The starting design was a nanobody that lay across a strand of its target, a DUF1840 domain-containing protein, with CDR3 reaching toward the neighbouring helices. All structures and outcomes described here were computed predictions, not measurements.

Target sequence: MLVKFDSHVGSFSMFGETAETLLHMMGHSGTIPSAILAEDIPAALARLEQAVAVAPDPPEADDDDEDPEKKSPVSLRQRAFPLIELLRRAAEGGHSVTWSKA

Starting nanobody: EVQLVESGGGLVQAGGSLGLSCSASGLTISMYIMGWYRQAPGKQREFVARITSGGSTMYADTVKGRFTISRDNAKNTVYLQMNSLKPEDTAVYYCSSERFLQPPYWGQGTLVTVSS

Predicted complex (target, then binder):
């Protein structure tokens, strides 16, 4: 399942499991579809950045016997970057961010 | 004191339409995400629609294309236009106001009954 994040300042999609994880990390209930108002983004962004900064590296970061196509060893911090950037730009421009199933 | 007061509920035939409104006092709806939820007897309250302060809307899949949420900030009122109603839409409809890291406010509910 893909989740689309959308704002006046841009949009992108990510896997739903990652999206729910990041939404919880920023302090949101993780419901889909939902939104965050521009005025609330700075507090959510601070929570998200703190959570991803202390998140452990993926336990399967090495490609033991797993298919590389199935799973990337990309850290949660790297996966969070598009959301962090969208939130930053949305707050700067005074716009909300919404998310829904793609 | 925050109060959300729903009105417009009633009995309607399947295929019909009904408009709900939610008047807010004690808060300014332009500062909140406003929403509608519903609860059928013996079931859990479920999400119906949300609208941001800027007017972006979100819907449950079961009502998408049939229901429209809107807001009038000058009247401090939120609306739910329900078209193509089905018996499965029978429920008490609740207005909500939501803000990040705050508990939501709820209205008392208005009953909508859709007969076949």
């Amino acid at each position: 399942m893909l989740v689309k994040f959308d704002s006046h300042v841009g949009s992108f999609s990510m896997f739903g499991e990652t999206a729910e994880t990041l939404l919880h990390m920023m302090g949101h209930s993780g419901t889909i579809p939902s939104a965050i108002l521009a005025e609330d983004i700075p507090a959510a962004l601070a929570r998200l950045e703190q959570a991803v900064a202390v998140a452990p590296d993926p336990p399967e970061a090495d490609d033991d016997d797993e298919d590389p196509e199935k799973k990337s060893p990309v850290s949660l911090r790297q996966r969070a970057f598009p959301l962090i950037e969208l939130l930053r730009r949305a707050a700067e421009g005074g716009h909300s961010v919404t998310w829904s199933k793609a | 004191e925050v109060q959300l007061v729903e009105s417009g509920g009633g009995l309607v035939q399947a295929g019909g339409s009904l408009g709900l409104s939610c008047s807010a006092s004690g808060l300014t709806i332009s500062m909140y995400i406003m929403g509608w939820y519903r609860q059928a007897p013996g079931k859990q309250r479920e999400f119906v629609a949300r609208i941001t302060s800027g007017g972006s809307t979100m819907y449950a899949d079961t009502v998408k294309g049939r229901f429209t949420i809107s807001r009038d900030n000058a009247k401090n009122t939120v609306y739910l236009q329900m078209n193509s109603l089905k018996p499965e839409d029978t429920a008490v409809y609740y207005c909500s106001s939501e803000r990040f890291l705050q508990p939501p406010y709820w209205g008392q509910g208005t009953l909508v009954t859709v007969s076949s």

Residues are numbered sequentially along each chain, not by an antibody scheme. The binder's Ile33 (CDR1), Phe47 (framework), and Arg50 and Met58 (CDR2) covered the target stretch from Pro33 to Leu37. In CDR3, Arg99 paired with target Asp40, Phe100 nestled between target Met26 and Ala44, and Leu101 leaned on target Arg47. Each round made replacements in the parent sequence, the best design up to that point.

Round 1 tried T52Q+F100Y. Thr52 in CDR2 had grazed target Ala35, Leu37, Ser96 and Thr98. Phe100 had occupied a pocket formed by target Met26, Gly27, Ile36, Asp40, Ala43 and Ala44, with a backbone hydrogen bond to Asp40. The variant ranked far lower. It had no reliable predicted pose, so the two effects could not be separated.

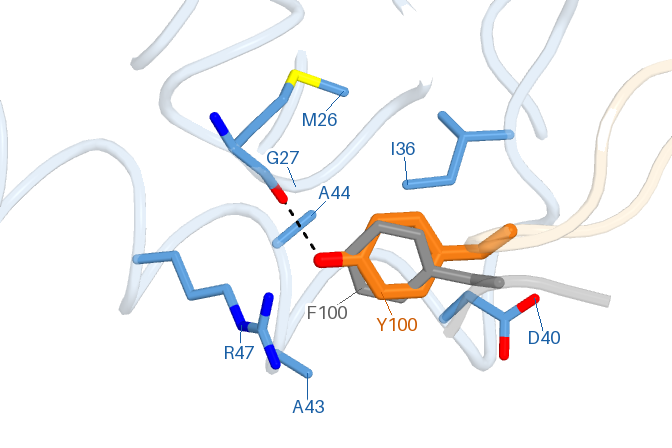
F100Y among target Met26, Ile36, Asp40 and Ala44, with the old side chain gray, the new one orange and target residues blue. Throughout, dashed lines are the polar contacts of just the one model drawn; some don't hold up in repeat predictions, and the text doesn't count them.

Round 2, R99Y+L101M, changed the CDR3 residues that formed the salt bridge to target Asp40 and rested against target Arg47. It ranked far lower, with no convincing placement on the target. Losing the charge pair was a plausible cause, though the methionine may have contributed.

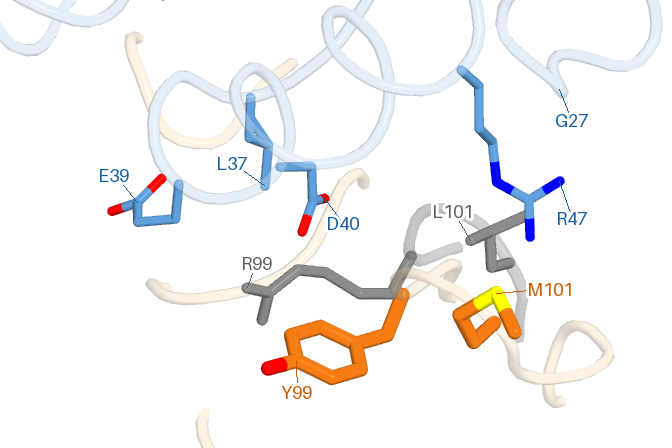
R99Y+L101M laid onto the parent's pose, near target Asp40 and Arg47.

In round 3, Y32L+S53Y altered a CDR1 and a CDR2 residue that each only brushed target Leu37. The design ranked far below its parent, and its pose was uncertain. Such faint original contacts did not explain the drop.

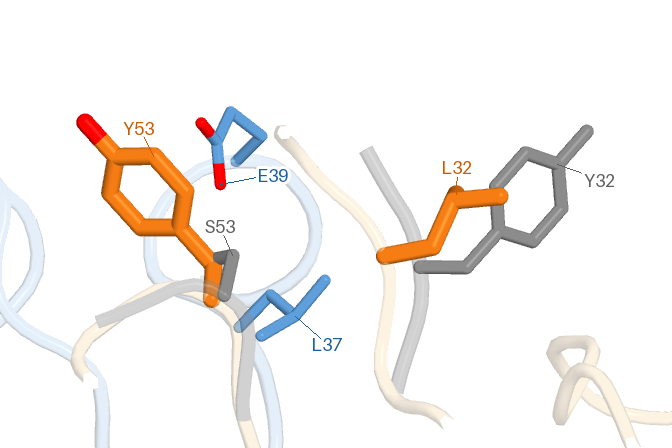
Y32L+S53Y laid onto the parent's pose, beside target Leu37 and Glu39.

Round 4 tested S56A+F100Y. Ser56 in CDR2 had lightly touched target Thr98, while Phe100 sat in its pocket. This pair ranked higher and became the parent sequence. Tyr100 kept the ring's packing partners and formed a hydrogen bond to the backbone of target Met26, although the backbone bond to Asp40 was no longer seen. Ala56 remained peripheral, and binder Met58 gained contact with target Thr98. The likeliest benefit was a hydroxyl satisfying a backbone group in the pocket, but neither replacement was tested alone. In hindsight, suspicion for round 1 fell on T52Q.

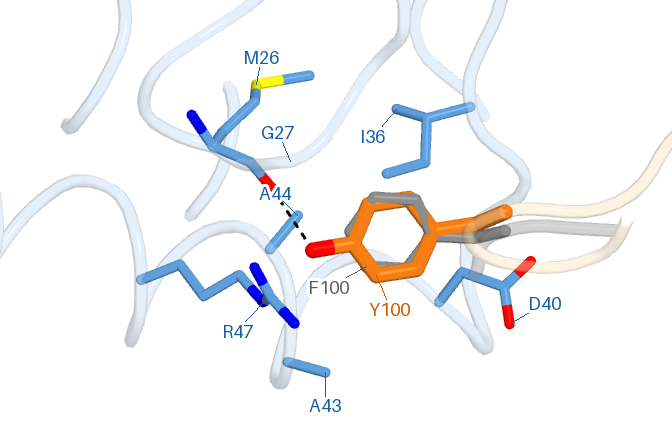
F100Y surrounded by target Met26, Gly27, Ile36, Asp40 and Ala44.

Round 5 introduced Y32D+S53D at the two positions skimming target Leu37. The result ranked far lower and lacked a dependable pose. Two carboxylates may have been poorly suited to a hydrophobic leucine with the acidic target Glu39 nearby.

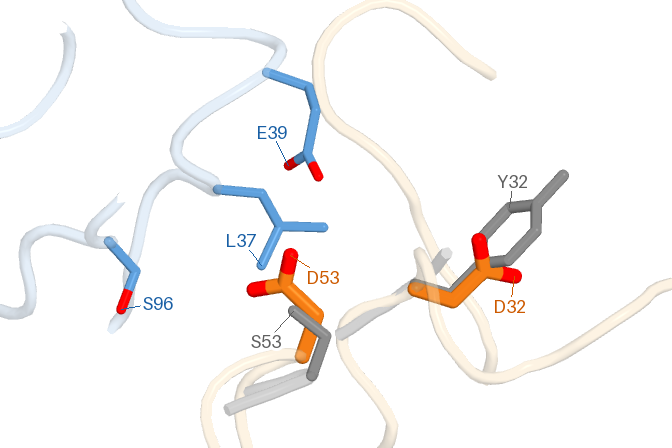
Y32D+S53D laid onto the parent's pose, near target Leu37, Glu39 and Ser96.

T52Y+R99G followed in round 6. Thr52 had sat lightly against target Ala35, Leu37, Ser96 and Thr98, and Arg99 had bridged to target Asp40. The variant ranked far lower, with no clear binding arrangement. Crowding at position 52, as was possible with glutamine, or loss of the salt bridge could have been responsible.

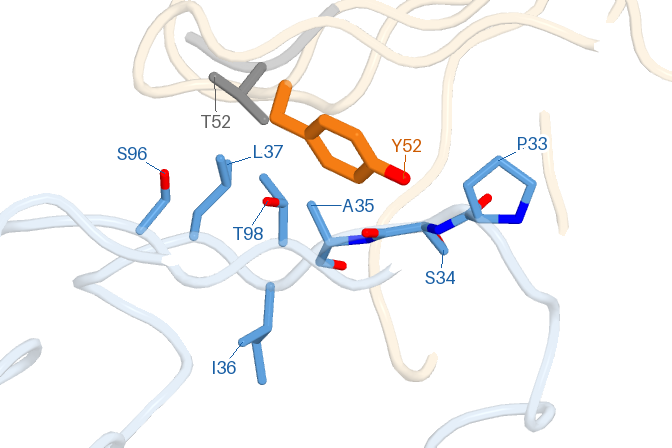
T52Y laid onto the parent's pose, facing target Ala35, Leu37, Ser96 and Thr98.

Round 7 made R50L+Y59L in CDR2. Arg50 had hydrogen-bonded to the backbone of target Pro33 and lain against Ser34, while Tyr59 just reached Pro33. The design ranked higher, and both replacements joined S56A+F100Y in the parent sequence. Leu50 kept the Ser34 contact without the hydrogen bond, and Leu59 made no consistent contact. Binder Thr52 now settled against target Ser96, and binder Ser53 against target Leu37, while Met58 lost its packing on target Ser34 and Ala35. A compact nonpolar residue at position 50 may have been cheaper to bury than arginine and let CDR2 reseat, although Leu59 could also have shifted the loop.

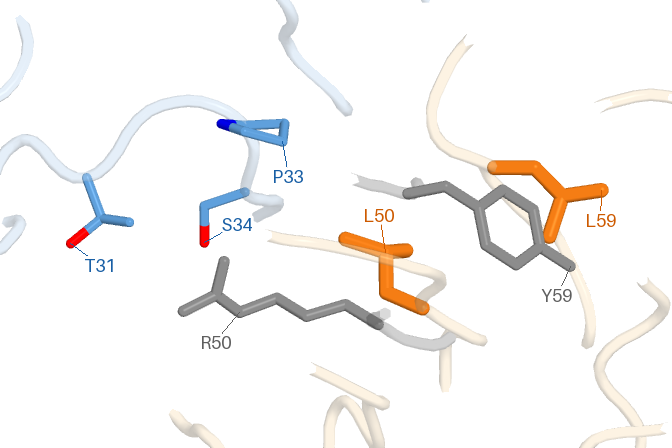
R50L+Y59L beside target Thr31, Pro33 and Ser34.

Round 8 tried I33Y+L50I. Binder Ile33 had covered target Ala35 and Leu37, and Leu50 had met target Ser34. The pair ranked far lower and could not be placed reliably. A large ring may not have fitted against the strand, or isoleucine's branch near the backbone may have disturbed the packing.

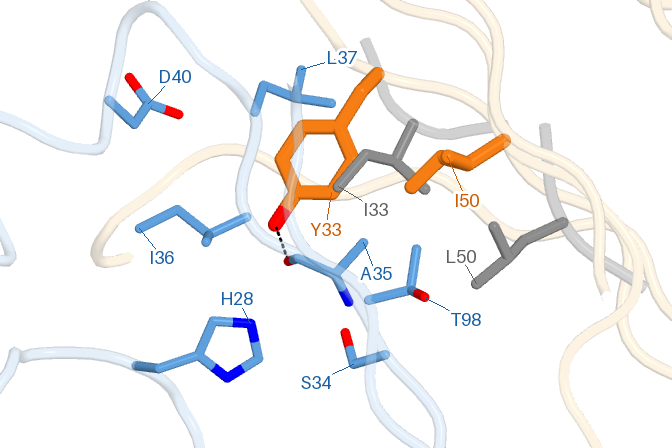
I33Y+L50I against target Ser34, Ala35, Ile36 and Leu37.

In round 9, Y32A+L101Y replaced the tyrosine grazing target Leu37 and the leucine that now lay against target Gly27 and Arg47. It ranked far below the parent, without a trustworthy pose. Tyrosine may have been too bulky at position 101, or the lost ring at 32 may have supported the binder's own loops.

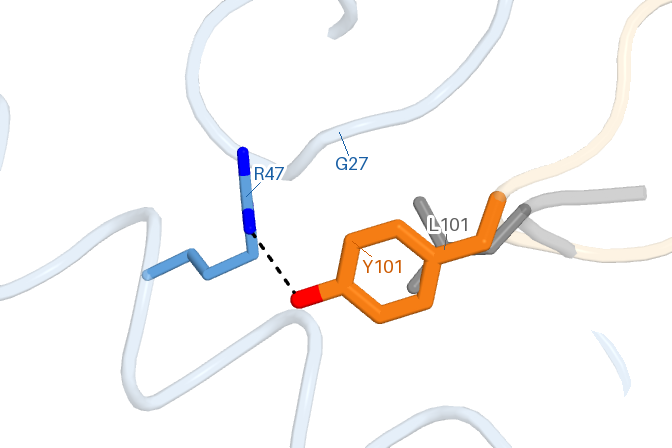
L101Y next to target Gly27 and Arg47.

Round 10, R99K+Y100D, changed both the salt-bridge partner of target Asp40 and the ring in the pocket. The variant ranked far lower, and no credible complex emerged. Lysine preserved the charge, so the likelier problem was aspartate, which removed the ring and would have put a negative charge beside Asp40.

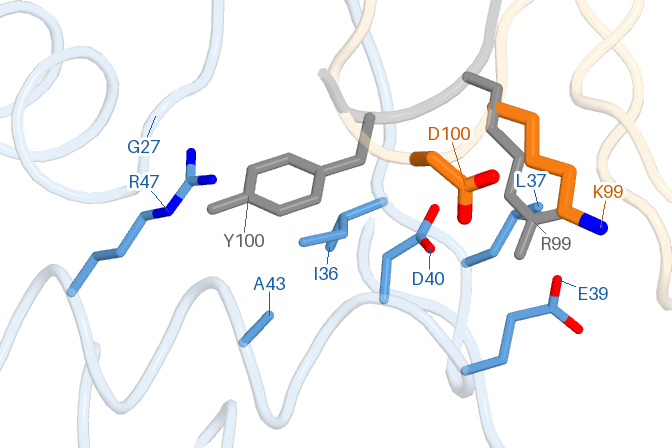
R99K+Y100D near target Ile36, Glu39, Asp40 and Ala43.

Round 11 tested Y100F+L101I. Tyr100 had bonded to the backbone of target Met26, and Leu101 had touched target Gly27 and Arg47. The design ranked far lower. Phe100 stayed in the pocket and regained the backbone bond to target Asp40, but lost the Met26 hydrogen bond and the packing on Gly27 and Ala43. Ile101 scarcely reached Arg47. The missing hydroxyl and the looser fit may both have mattered.

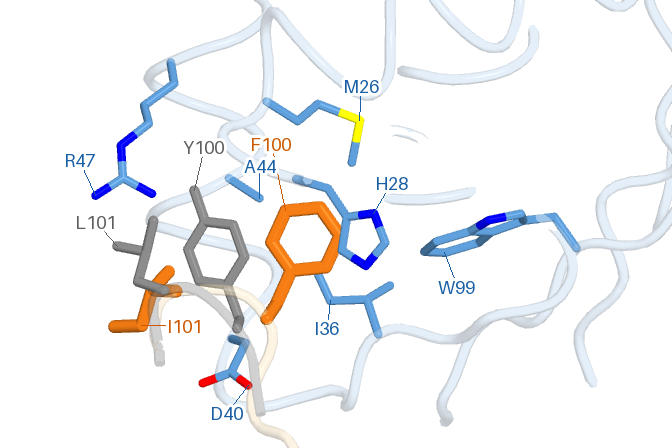
Y100F+L101I among target Met26, Ile36, Asp40, Ala44 and Arg47.

With R99N+L101V, round 12 altered the residues flanking Tyr100, which had engaged target Asp40 on one side and Gly27 and Arg47 on the other. This ranked far lower, leaving the pose unresolved. Asparagine could not supply a salt bridge, and both shorter side chains may have fallen short of their partners.

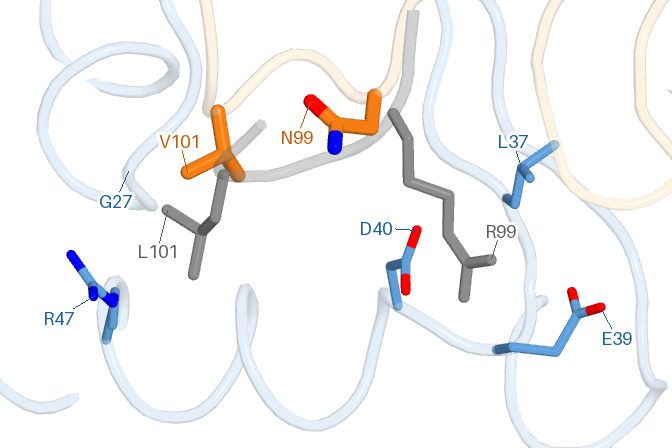
R99N+L101V laid onto the parent's pose, near target Gly27, Asp40 and Arg47.

Round 13 combined M31H+Y100F. Met31 in CDR1 had brushed target Leu37, while Tyr100 filled the pocket and bonded to target Met26. The combination ranked far lower. His31 touched Leu37 just as faintly, and Phe100 retained the packing partners but not the hydrogen bond. Together with rounds 4 and 11, this pointed to the hydroxyl's value, though a cost from histidine could not be excluded.

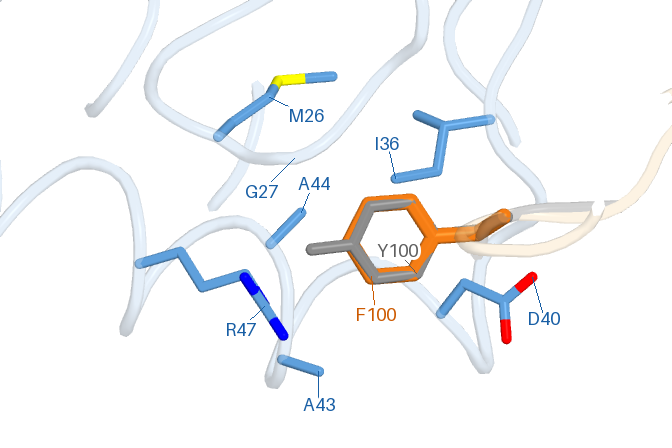
Y100F among target Met26, Gly27, Ile36 and Asp40.

Y32F+E98Y came in round 14. Tyr32 had skimmed target Leu37, and Glu98 in CDR3 had hydrogen-bonded to target Ser34. The variant ranked lower. Phe32 kept the light contact, while Tyr98 left Ser34 to pack against and hydrogen-bond with target His28. The new partner may not have made up for the bond to the strand, although position 32 had also lost its hydroxyl.

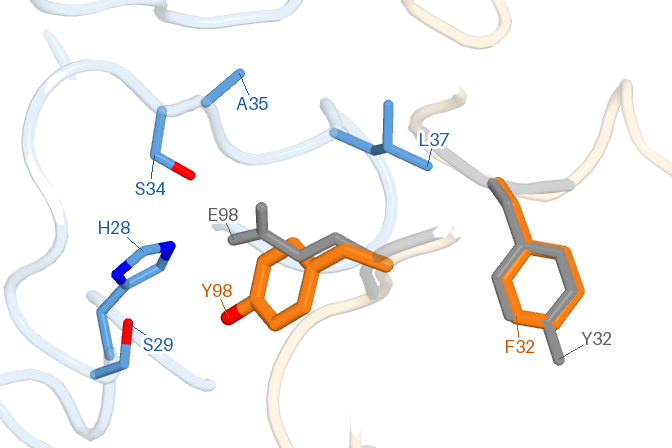
Y32F+E98Y near target His28, Ser34 and Leu37.

Round 15 made I33L+L50G, where Ile33 had rested on target Ala35 and Leu37, and Leu50 on target Ser34. It ranked below the parent. Leu33 contacted Ser34 and Ala35 but gave up Leu37, Gly50 had no lasting contact, and binder Met58 returned to target Ser34. The neighbours seemed to compensate only partly for the gap left by glycine.

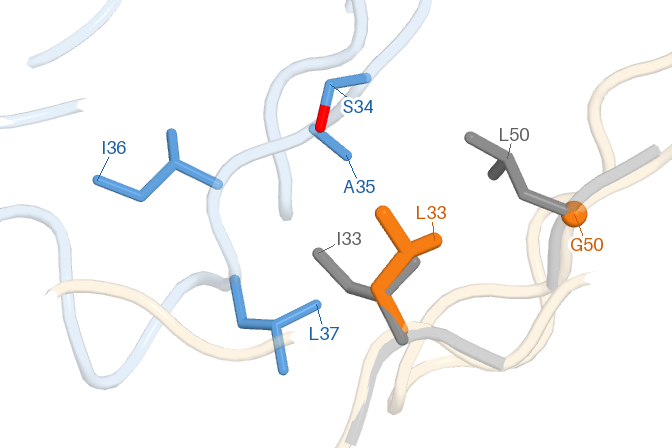
I33L+L50G along target Ser34, Ala35, Ile36 and Leu37.

In round 16, Y100N+L101Q replaced the pocket tyrosine and the leucine against target Gly27 and Arg47. The design ranked far lower. Asn100 only grazed target Gly27, His28, Ser29 and Asp40, and Gln101 kept Gly27 alone, although binder Arg99 gained contact with target Leu37. Polar amides apparently could not replace the lost aromatic and aliphatic packing.

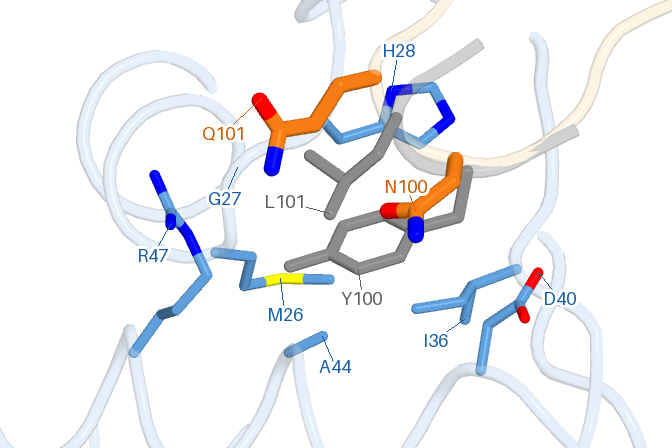
Y100N+L101Q near target Gly27, His28, Asp40 and Arg47.

Round 17 tried I33Y+S53T. Both original residues had pressed on target Leu37, and Ile33 also on target Ala35. The variant ranked far lower, with no reliable pose. Tyrosine at position 33 had fared the same way in round 8, suggesting too little room for a ring, though it was never tested alone.

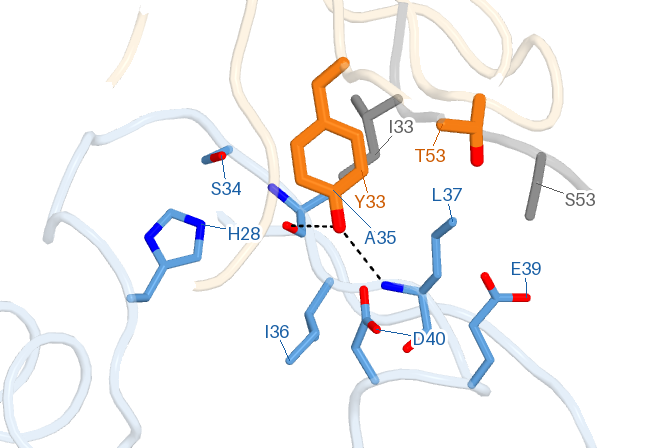
I33Y+S53T beside target Ser34, Ala35 and Leu37.

The best design overall came from round 7. It carried R50L+S56A+Y59L+F100Y, ranked far higher than the starting nanobody and had a confidently predicted interface.

Final sequence: EVQLVESGGGLVQAGGSLGLSCSASGLTISMYIMGWYRQAPGKQREFVALITSGGATMLADTVKGRFTISRDNAKNTVYLQMNSLKPEDTAVYYCSSERYLQPPYWGQGTLVTVSS

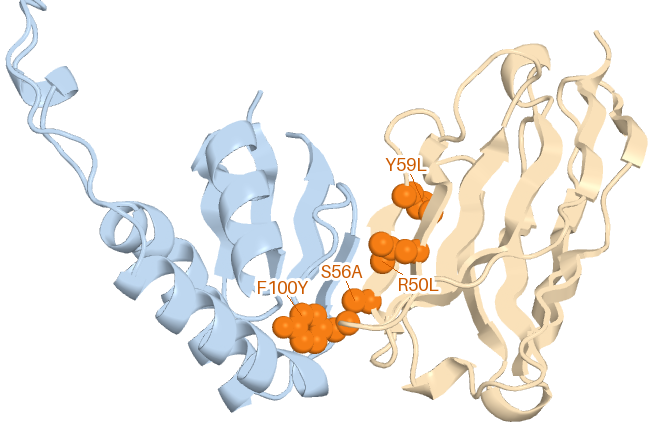
The final complex, with the target pale blue, the binder pale orange and side chains that differ from the start as orange spheres.

For this target, the predictions favored a CDR3 built around tyrosine at binder position 100, its ring in the pocket and its hydroxyl within reach of the target's Met26 backbone. Around it, they favored Arg99 for the salt bridge to target Asp40, Leu101 against target Gly27 and Arg47, and Glu98 bonded to target Ser34. Along the strand, they preferred medium-sized aliphatic side chains, with Ile33 over target Ala35 and Leu37 and Leu50 on target Ser34. The small Thr52 and Ser53 fitted beside target Leu37, while Phe47 and Met58, neither of which was varied, covered target Pro33.

The predictions disfavored designs with larger side chains at binder positions 33, 52 or 53, acidic residues near target Leu37, glycine at 50, or any tested substitute for Arg99, Tyr100 or Leu101. Every variant that replaced Tyr32 also ranked lower, despite its faint contact. Because replacements always came in pairs, these preferences were inferences, best supported where the same pattern recurred with different partners.